The target is a DUF4123 domain-containing protein from Dickeya.

Target sequence: MSNSSEPDTAFDDFLALSALLTGFSQFELTGTGLTREYFTWLQHAAATPFKQLLHDFSAQPDDDALRLNWLEATVLTSLTLGPVARSLLRLWYTGQWVPITSVPDAAYFLSDAAWREALIWQAIHAHPQAIRQQEFGAWAEPPIAEWRTRG

Starting binder: MSTEEYRKEARKVLRKQERKNKKKGIKSGQDFFRELLKNKEFKKLFAELLRALVEKNGGRKKIVNTLIEIQ

Here is the predicted structure of the unmutated complex.
């Protein structure tokens, strides 16, 4: 909505970065309801490297192809920024956070919403397997969509 | 192989895993999902789906390979 009263440039950069990194649209990511939770988490858990990643992203030309080249050539090969990008990717796709620490540590689901809204479900056109009973059966899923809509 | 075929195969493995989890008495959605993410057949099919989606849309191999390295 264009009626926001505050600029949130860092959050907008995070959303754009996440879309390029995951291959999902900003609209699809917003639909998960996780964008603000993940942004706040990354500020806490990845701190200075996350700030640097967003700053460097905003400094790239506003061109998806150039930004993707930069992600591949510079970010994913960086000893400091690469782990942030990898943990963020894992978080989006599975809801699991892989700690960014000097020694390896176990991944864990960030929240209940994180695993339920993980992008893996959209990627395979499925729904999370929940404890709750199905309301109208498993076949109540939406009709088969076009290839390009879902992936 | 088409992306929809990979999706169908992945959903078959998902249903198989659901049956295994029910036999084990797993009721938690998080525990179910954790078991699915450990399933080697599911991981392979998901990786193949991601590669097919990227190749069809001209995507970036290193970003996809990074995601696949959740192995």
């Amino acid at each position: 909505m264009s009626n926001s009263s505050e600029p949130d440039t860092a959050f907008d950069d995070f959303l754009a970065l996440s879309a390029l990194l995951t291959g999902f649209s900003q609209f699809e990511l917003t639909g998960t309801g996780l964008t603000r939770e993940y942004f706040t988490w990354l500020q806490h858990a990845a701190a200075t490297p996350f700030k640097q990643l967003l700053h460097d992203f905003s400094a790239q030309p506003d061109d998806d192809a150039l930004r993707l080249n930069w992600l591949e050539a510079t970010v994913l090969t960086s000893l400091t920024l690469g782990p942030v990008a990898r943990s963020l990717l894992r978080l989006w796709y599975t809801g699991q956070w892989v700690p960014i620490t000097s020694v390896p540590d176990a991944a864990y689901f960030l929240s209940d919403a994180a695993w339920r809204e993980a992008l893996i479900w959209q990627a395979i056109h499925a729904h999370p397997q929940a404890i709750r009973q199905q309301e109208f059966g498993a076949w109540a899923e939406p009709p088969i969509a076009e290839w390009r809509t879902r992936g | 192989m088409s992306t929809e075929e990979y999706r169908k195969e992945a959903r078959k493995v998902l249903r198989k895993q659901e049956r295994k989890n029910k036999k084990k008495g797993i009721k938690s959605g998080q525990d179910f999902f954790r078991e699915l993410l450990k399933n080697k057949e599911f991981k392979k099919l998901f990786a193949e789906l991601l590669r097919a989606l990227v190749e069809k849309n001209g995507g970036r191999k290193k970003i996809v390979n990074t995601l696949i390295e959740i192995q």

All structures here are predicted, and the effect of each change is computed from them rather than measured.

Each mutant is compared with the template, the best design so far. In the binder, E4 grazes target H125, L53 has no steady partner, and I70 rests on target R90. In the model, do E4→I, L53→F and I70→F tighten or loosen the complex?

Result: They loosen the predicted complex. I4 has no steady contact, F53 meets target F24, and F70 moves to target T94. The binder shifts and its I63 leaves target L21 and L76, which may outweigh the gains.

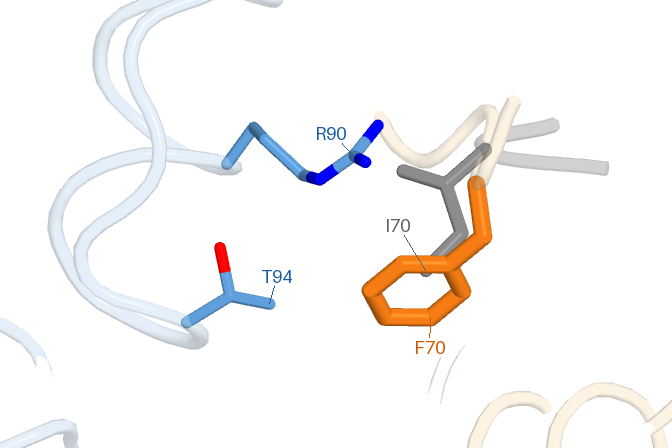
I70→F near target R90 and T94, with the old side chain gray, the new one orange and target residues blue. These views use one predicted model apiece and draw its polar contacts as dashes; the text follows the consensus of the predictions, so the two can differ.

Binder A10 lies against target I124, L37 against target T94 and F109, and L53 is free. Do A10→F, L37→Y and L53→F make a better binder?

Result: No, a far worse one in the prediction. F10 keeps target I124 and F53 reaches target F24, but Y37 turns to target R90. The bulky rings may displace helix 2, which loses contacts with target F109 and W115.

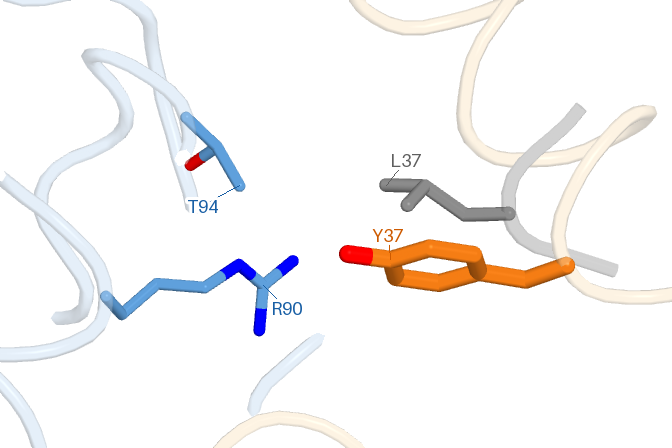
L37→Y near target R90 and T94, with the old binder laid onto the new pose.

Binder A10 touches target I124, F33 nestles among target T94, F109, W115, I120 and W121, and K62 meets target L76 and hydrogen-bonds through its backbone to target E72. Are A10→W, F33→W and K62→R harmful or helpful?

Result: Very harmful, as modelled. No reliable placement emerges, perhaps because two tryptophans overfill the interface.

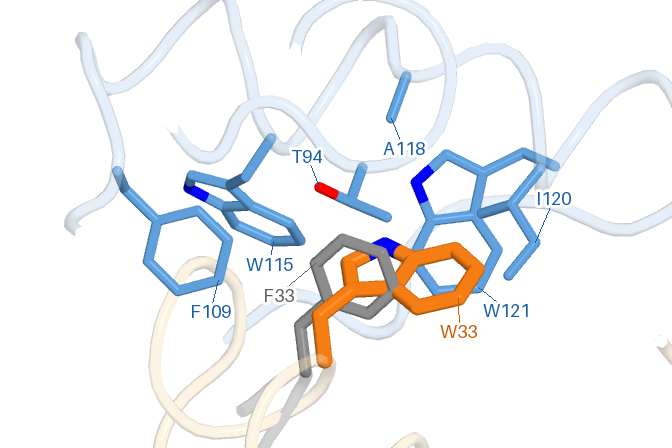
F33→W laid onto the earlier pose, among target T94, F109, W115, I120 and W121.

Binder E4 grazes target H125, L14 touches target W121, and F32 touches target Q129. Would E4→R, L14→K and F32→Y help or hurt the interaction?

Result: They are predicted to hurt greatly, leaving the binder's position uncertain. Lysine may be a poor substitute at a nonpolar contact, though its effect is not isolated.

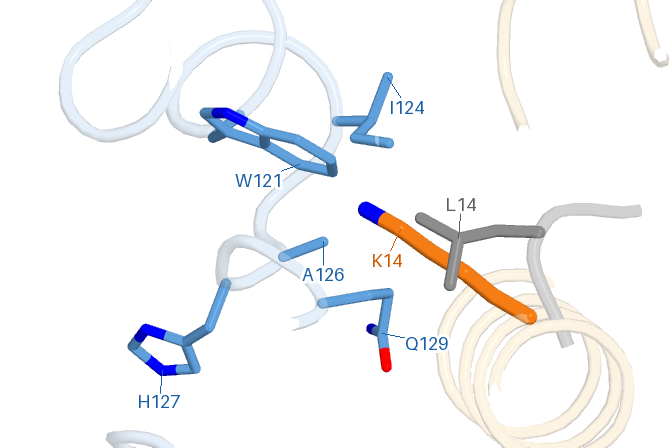
L14→K laid onto the earlier pose, near target W121 and I124.

Binder F33 sits by target F109, W115 and W121, K62 by target E72, and L67 on target L89 and Y93. In the model, do F33→W, K62→N and L67→V tighten or loosen the complex?

Result: They loosen the predicted complex greatly. W33 hydrogen-bonds to the target T94 backbone, N62 bonds to target E72, and V67 keeps its partners. Yet binder Q30, R34 and L37 lose contacts, so the larger ring may lever helix 2 away.

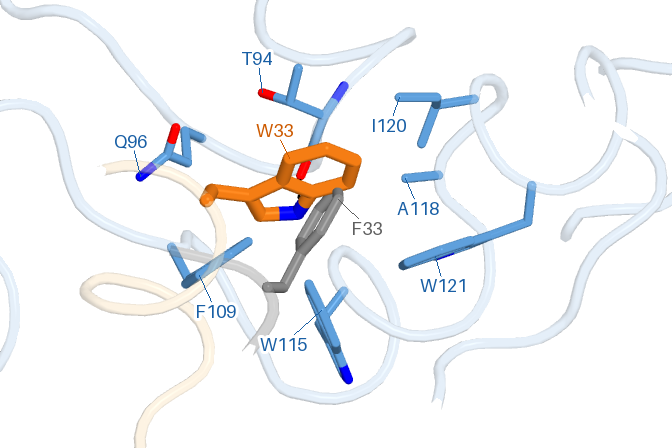
F33→W among target T94, Q96, F109, W115 and W121.

Binder A10, L14 and L67 touch target I124, W121 and the L89/Y93 pair, respectively. Do A10→D, L14→F and L67→P make a better binder?

Result: No, a far worse one, with no dependable predicted pose. Aspartate puts charge against a hydrophobic residue, and proline probably disrupts helix 4.

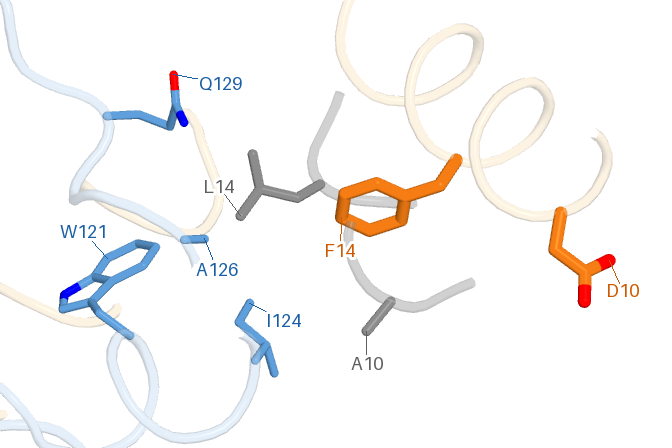
L14→F and A10→D laid onto the earlier pose, near target W121 and I124.

In a binder loop, K27 brushes target I131 and S28 is free, while nearby Q30 lies on target F109 and W115. Are K27→V, S28→V and Q30→N harmful or helpful?

Result: Very harmful in the model. The valines only skim target A130, and the shorter N30 loses target W115. Binder R34 and L37 also shed contacts, suggesting that helix 2 sits less well.

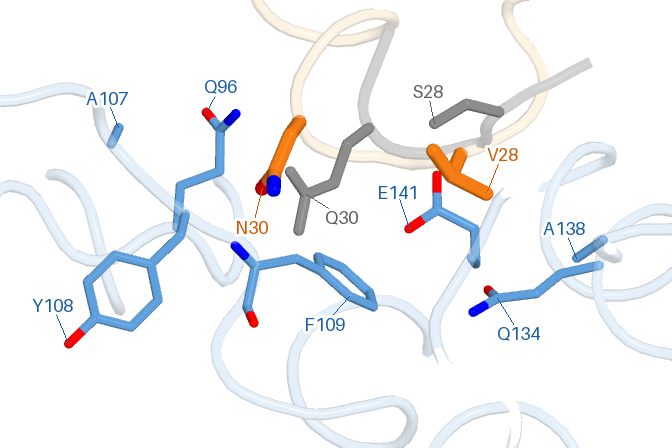
Q30→N and S28→V near target Q96 and F109, with the old binder laid onto the new pose.

Binder T3 is free, G29 grazes target W115 and I131, and R60 lies along target L68 and E72 while hydrogen-bonding to target N69. Would T3→Y, G29→F and R60→Y help or hurt?

Result: They are predicted to hurt badly. Y3 skims target A123, F29 covers target F109 and W115, and Y60 moves toward target L21 and L89, giving up N69. F29 may crowd out binder Q30 and F33, which both lose target W115.

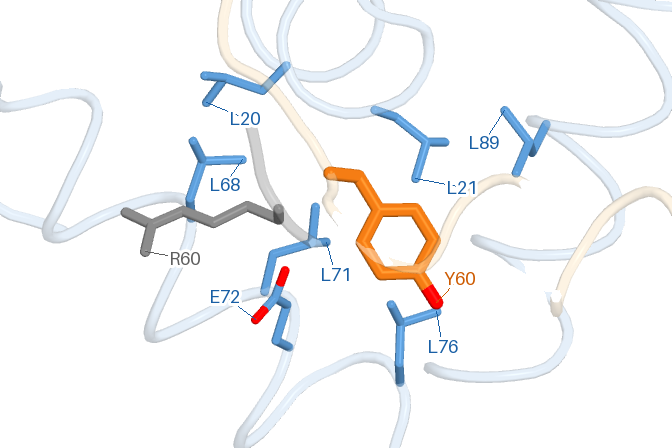
R60→Y near target L21, E72, L76 and L89, with the old binder laid onto the new pose.

Binder R7 hydrogen-bonds to the target A123 backbone, E18 brushes target Q129, and I63 sits among target L21, L71, E72 and L76. In the model, do R7→W, E18→P and I63→T tighten or loosen the complex?

Result: They loosen it greatly, and no trustworthy pose is predicted. A lost arginine bond, a proline in helix 1 and a polar group among leucines could each contribute.

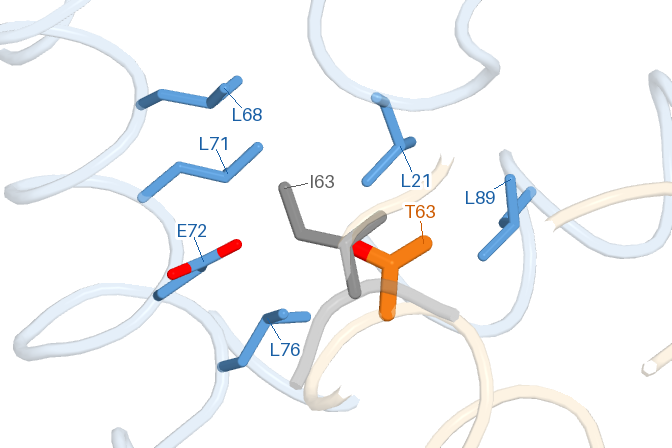
I63→T near target L21, L71, E72 and L76.

Binder S28 and N57 have no steady partners, while F33 sits among target T94, F109, W115, I120 and W121. Do S28→K, F33→Y and N57→I make a better binder?

Result: No, the prediction is far worse. K28 stays free, Y33 keeps its partners and bonds to the target T94 backbone, and I57 reaches target W147 and R150. These contacts do not explain the loss.

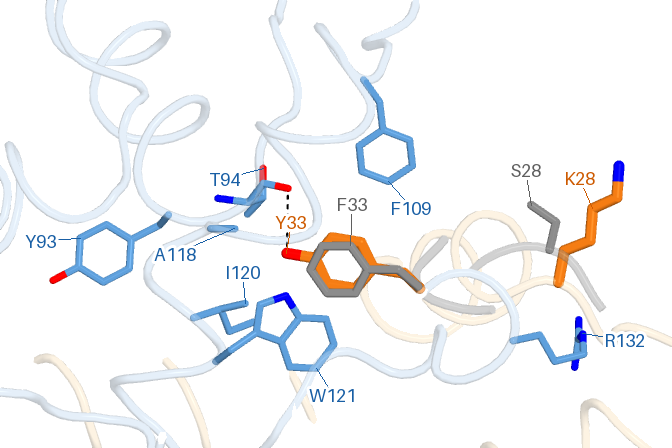
F33→Y and S28→K, with target T94, F109, I120 and W121.

Binder L14 touches target W121, E18 brushes target Q129, and I26 is free. Are L14→V, E18→Y and I26→V harmful or helpful?

Result: Helpful in the model, and this mutant becomes the template. Y18 settles against target I131 and F136, while V14 only grazes target W121 and I124, and V26 target F136. An aromatic ring plausibly suits this nonpolar patch, but the changes share the credit.

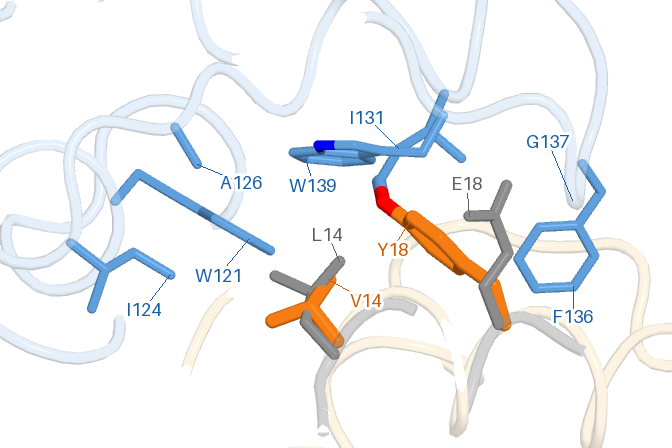
E18→Y and L14→V near target W121, I124, I131 and F136.

Binder R7 bonds to the target A123 backbone, Y18 rests on target I131 and F136, and R60 bonds to target N69. Would R7→H, Y18→I and R60→V help or hurt?

Result: They are predicted to hurt greatly. H7 keeps its bond and adds one to target H125, but I18 moves to target W139, and V60 to target leucines including L21. Losing the ring's packing and the N69 bond may explain the drop.

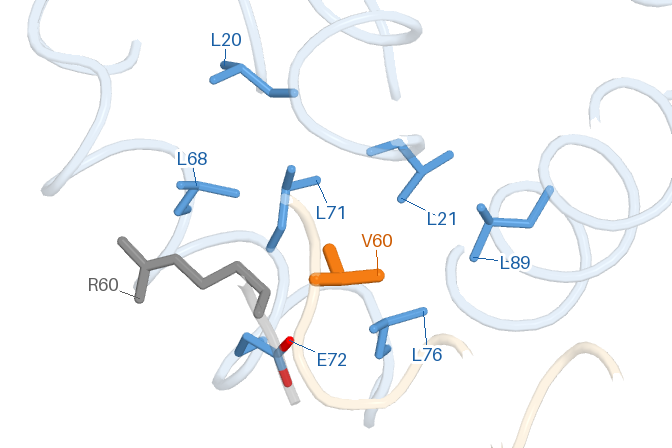
R60→V near target L21, L71, E72 and L76, with the old binder laid onto the new pose.

Binder A10 touches target I124, F32 now touches target I131, and L67 lies on target L89 and Y93. In the model, do A10→D, F32→W and L67→T tighten or loosen the complex?

Result: They loosen it greatly, with no convincing pose predicted. D10 and T67 bring polar groups to hydrophobic contacts, probably at a cost.

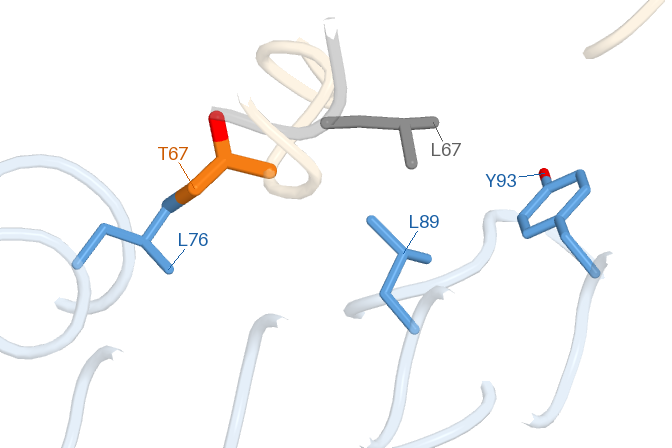
L67→T near target L76, L89 and Y93.

Binder N21 is free, F42 touches target I120, and R60 engages target L68, N69 and E72. Do N21→D, F42→Y and R60→K make a better binder?

Result: No, a far worse one as modelled. D21 stays free and Y42 keeps target I120, but K60 retains only target L68. Positive charge alone may not replace arginine's reach and hydrogen bonding.

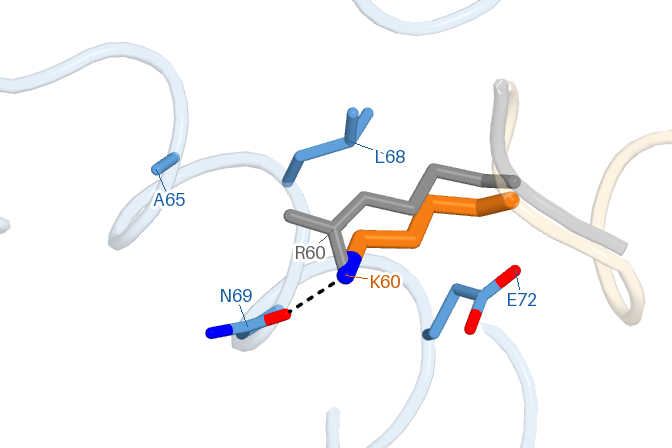
R60→K near target L68, N69 and E72.

Binder V26 grazes target F136, L49 touches target I124, and I63 meets target L21 and E72. Are V26→T, L49→A and I63→D harmful or helpful?

Result: Very harmful in the prediction. T26 and A49 have no steady partners, and D63 only skims target L68, E72 and L76. Aspartate probably fits poorly among leucines and beside a glutamate.

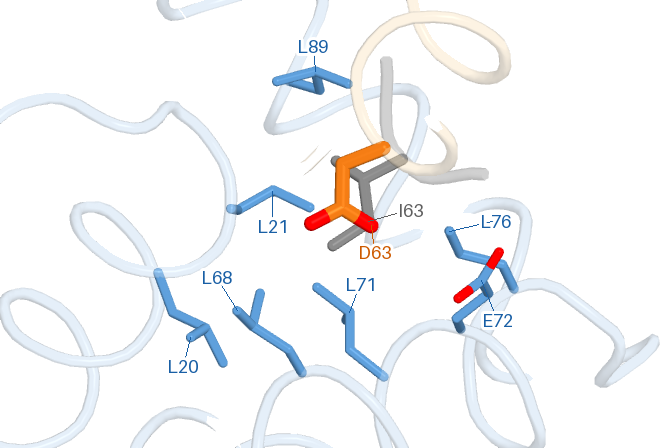
I63→D near target L21, L68, E72 and L76.

Binder R15 forms a salt bridge with target E141, K27 grazes target F136, and I63 meets target L21 and E72. Would R15→W, K27→D and I63→F help or hurt?

Result: Neither, really, in the model, so the template stays. W15 lies on target E135 and F136, D27 is free, and F63 contacts target L68, L71, E72 and L76. New packing may offset the lost salt bridge.

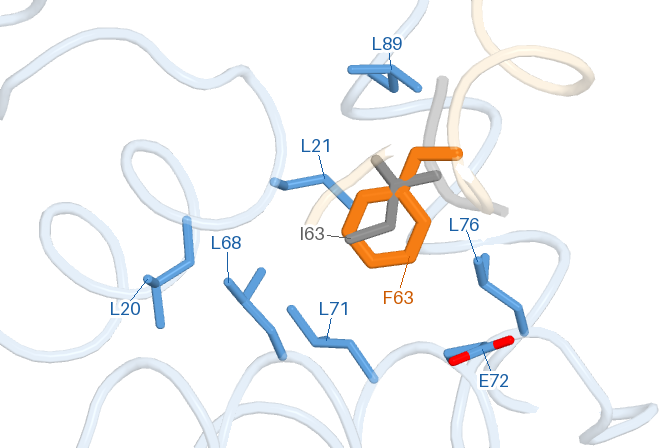
I63→F near target L68, L71, E72 and L76.

Binder R11 hydrogen-bonds to the target I124 backbone, R34 lies on target F109, and F42 on target I120. In the model, do R11→M, R34→L and F42→I tighten or loosen the complex?

Result: They loosen it greatly, leaving the predicted placement in doubt. Methionine cannot donate arginine's hydrogen bond, and the shorter L34 and I42 may not reach their partners.

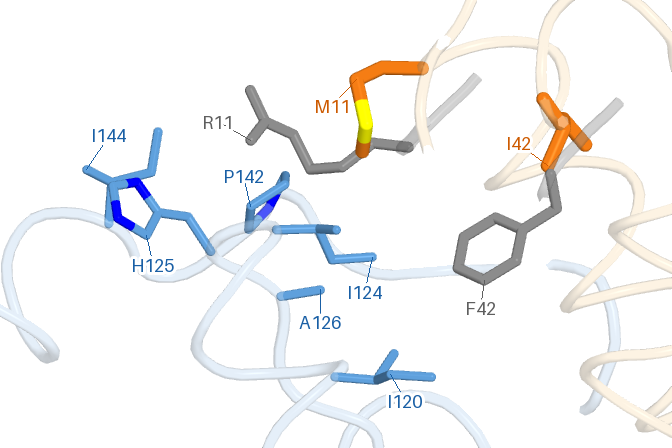
R11→M and F42→I laid onto the earlier pose, near target I120 and I124.

Binder K20 and G59 have no steady partners, while K62 touches target E72 and bonds to it through the backbone. Do K20→E, G59→M and K62→P make a better binder?

Result: Yes, a better predicted binder, and the new template. E20 stays free, M59 brushes target T22, G23 and Y93, and P62 rests on target E72 without the backbone bond. Binder R60 gains a salt bridge to that glutamate. Proline near the start of helix 4 may steady the adjoining loop, though no change is tested alone.

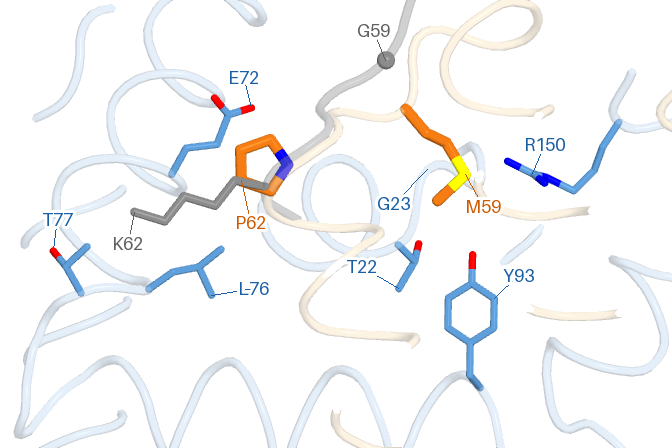
K62→P and G59→M near target T22, G23, E72 and Y93.

This last template is the best design overall. It carries L14→V, E18→Y, K20→E, I26→V, G59→M and K62→P, and its confidently predicted interface is far better than the starting one.

Final binder: MSTEEYRKEARKVVRKQYRENKKKGVKSGQDFFRELLKNKEFKKLFAELLRALVEKNGMRKPIVNTLIEIQ

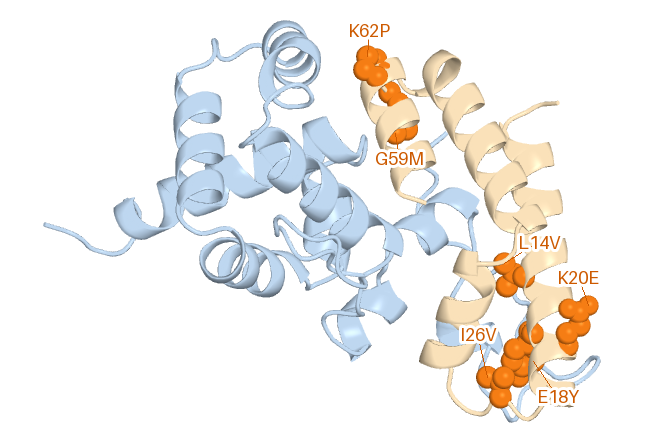
The final complex, with the target pale blue, the binder pale orange and changed side chains as orange spheres.

The predictions favor a hydrophobic core held by a few polar anchors. Binder F33, L36, L37, F42 and F46 cover target Y93, T94, F109, W115, I120, W121 and I124, flanked by binder Q30 and R34. Small nonpolar residues at binder 10 and 14 suit target I124 and W121. Nonpolar binder 63, 67 and 70 meet target L21, L89, Y93 and R90, with phenylalanine apparently tolerated at 63. Binder R7 and R11 bond to the target backbone at A123 and I124, and R60 engages target N69 and E72. Y18, M59 and P62 arrive in improved mutants, although neither Y18 nor M59 is a firm contact in the final model.

Since changes always come in groups, the cautions are inferences. The predictions disfavor replacing binder R60, enlarging A10 or F33, putting polar or charged residues at 10, 14, 63 or 67, and placing proline well inside a helix. They also discourage adding contacts that pull helix 2 away from target F109 and W115.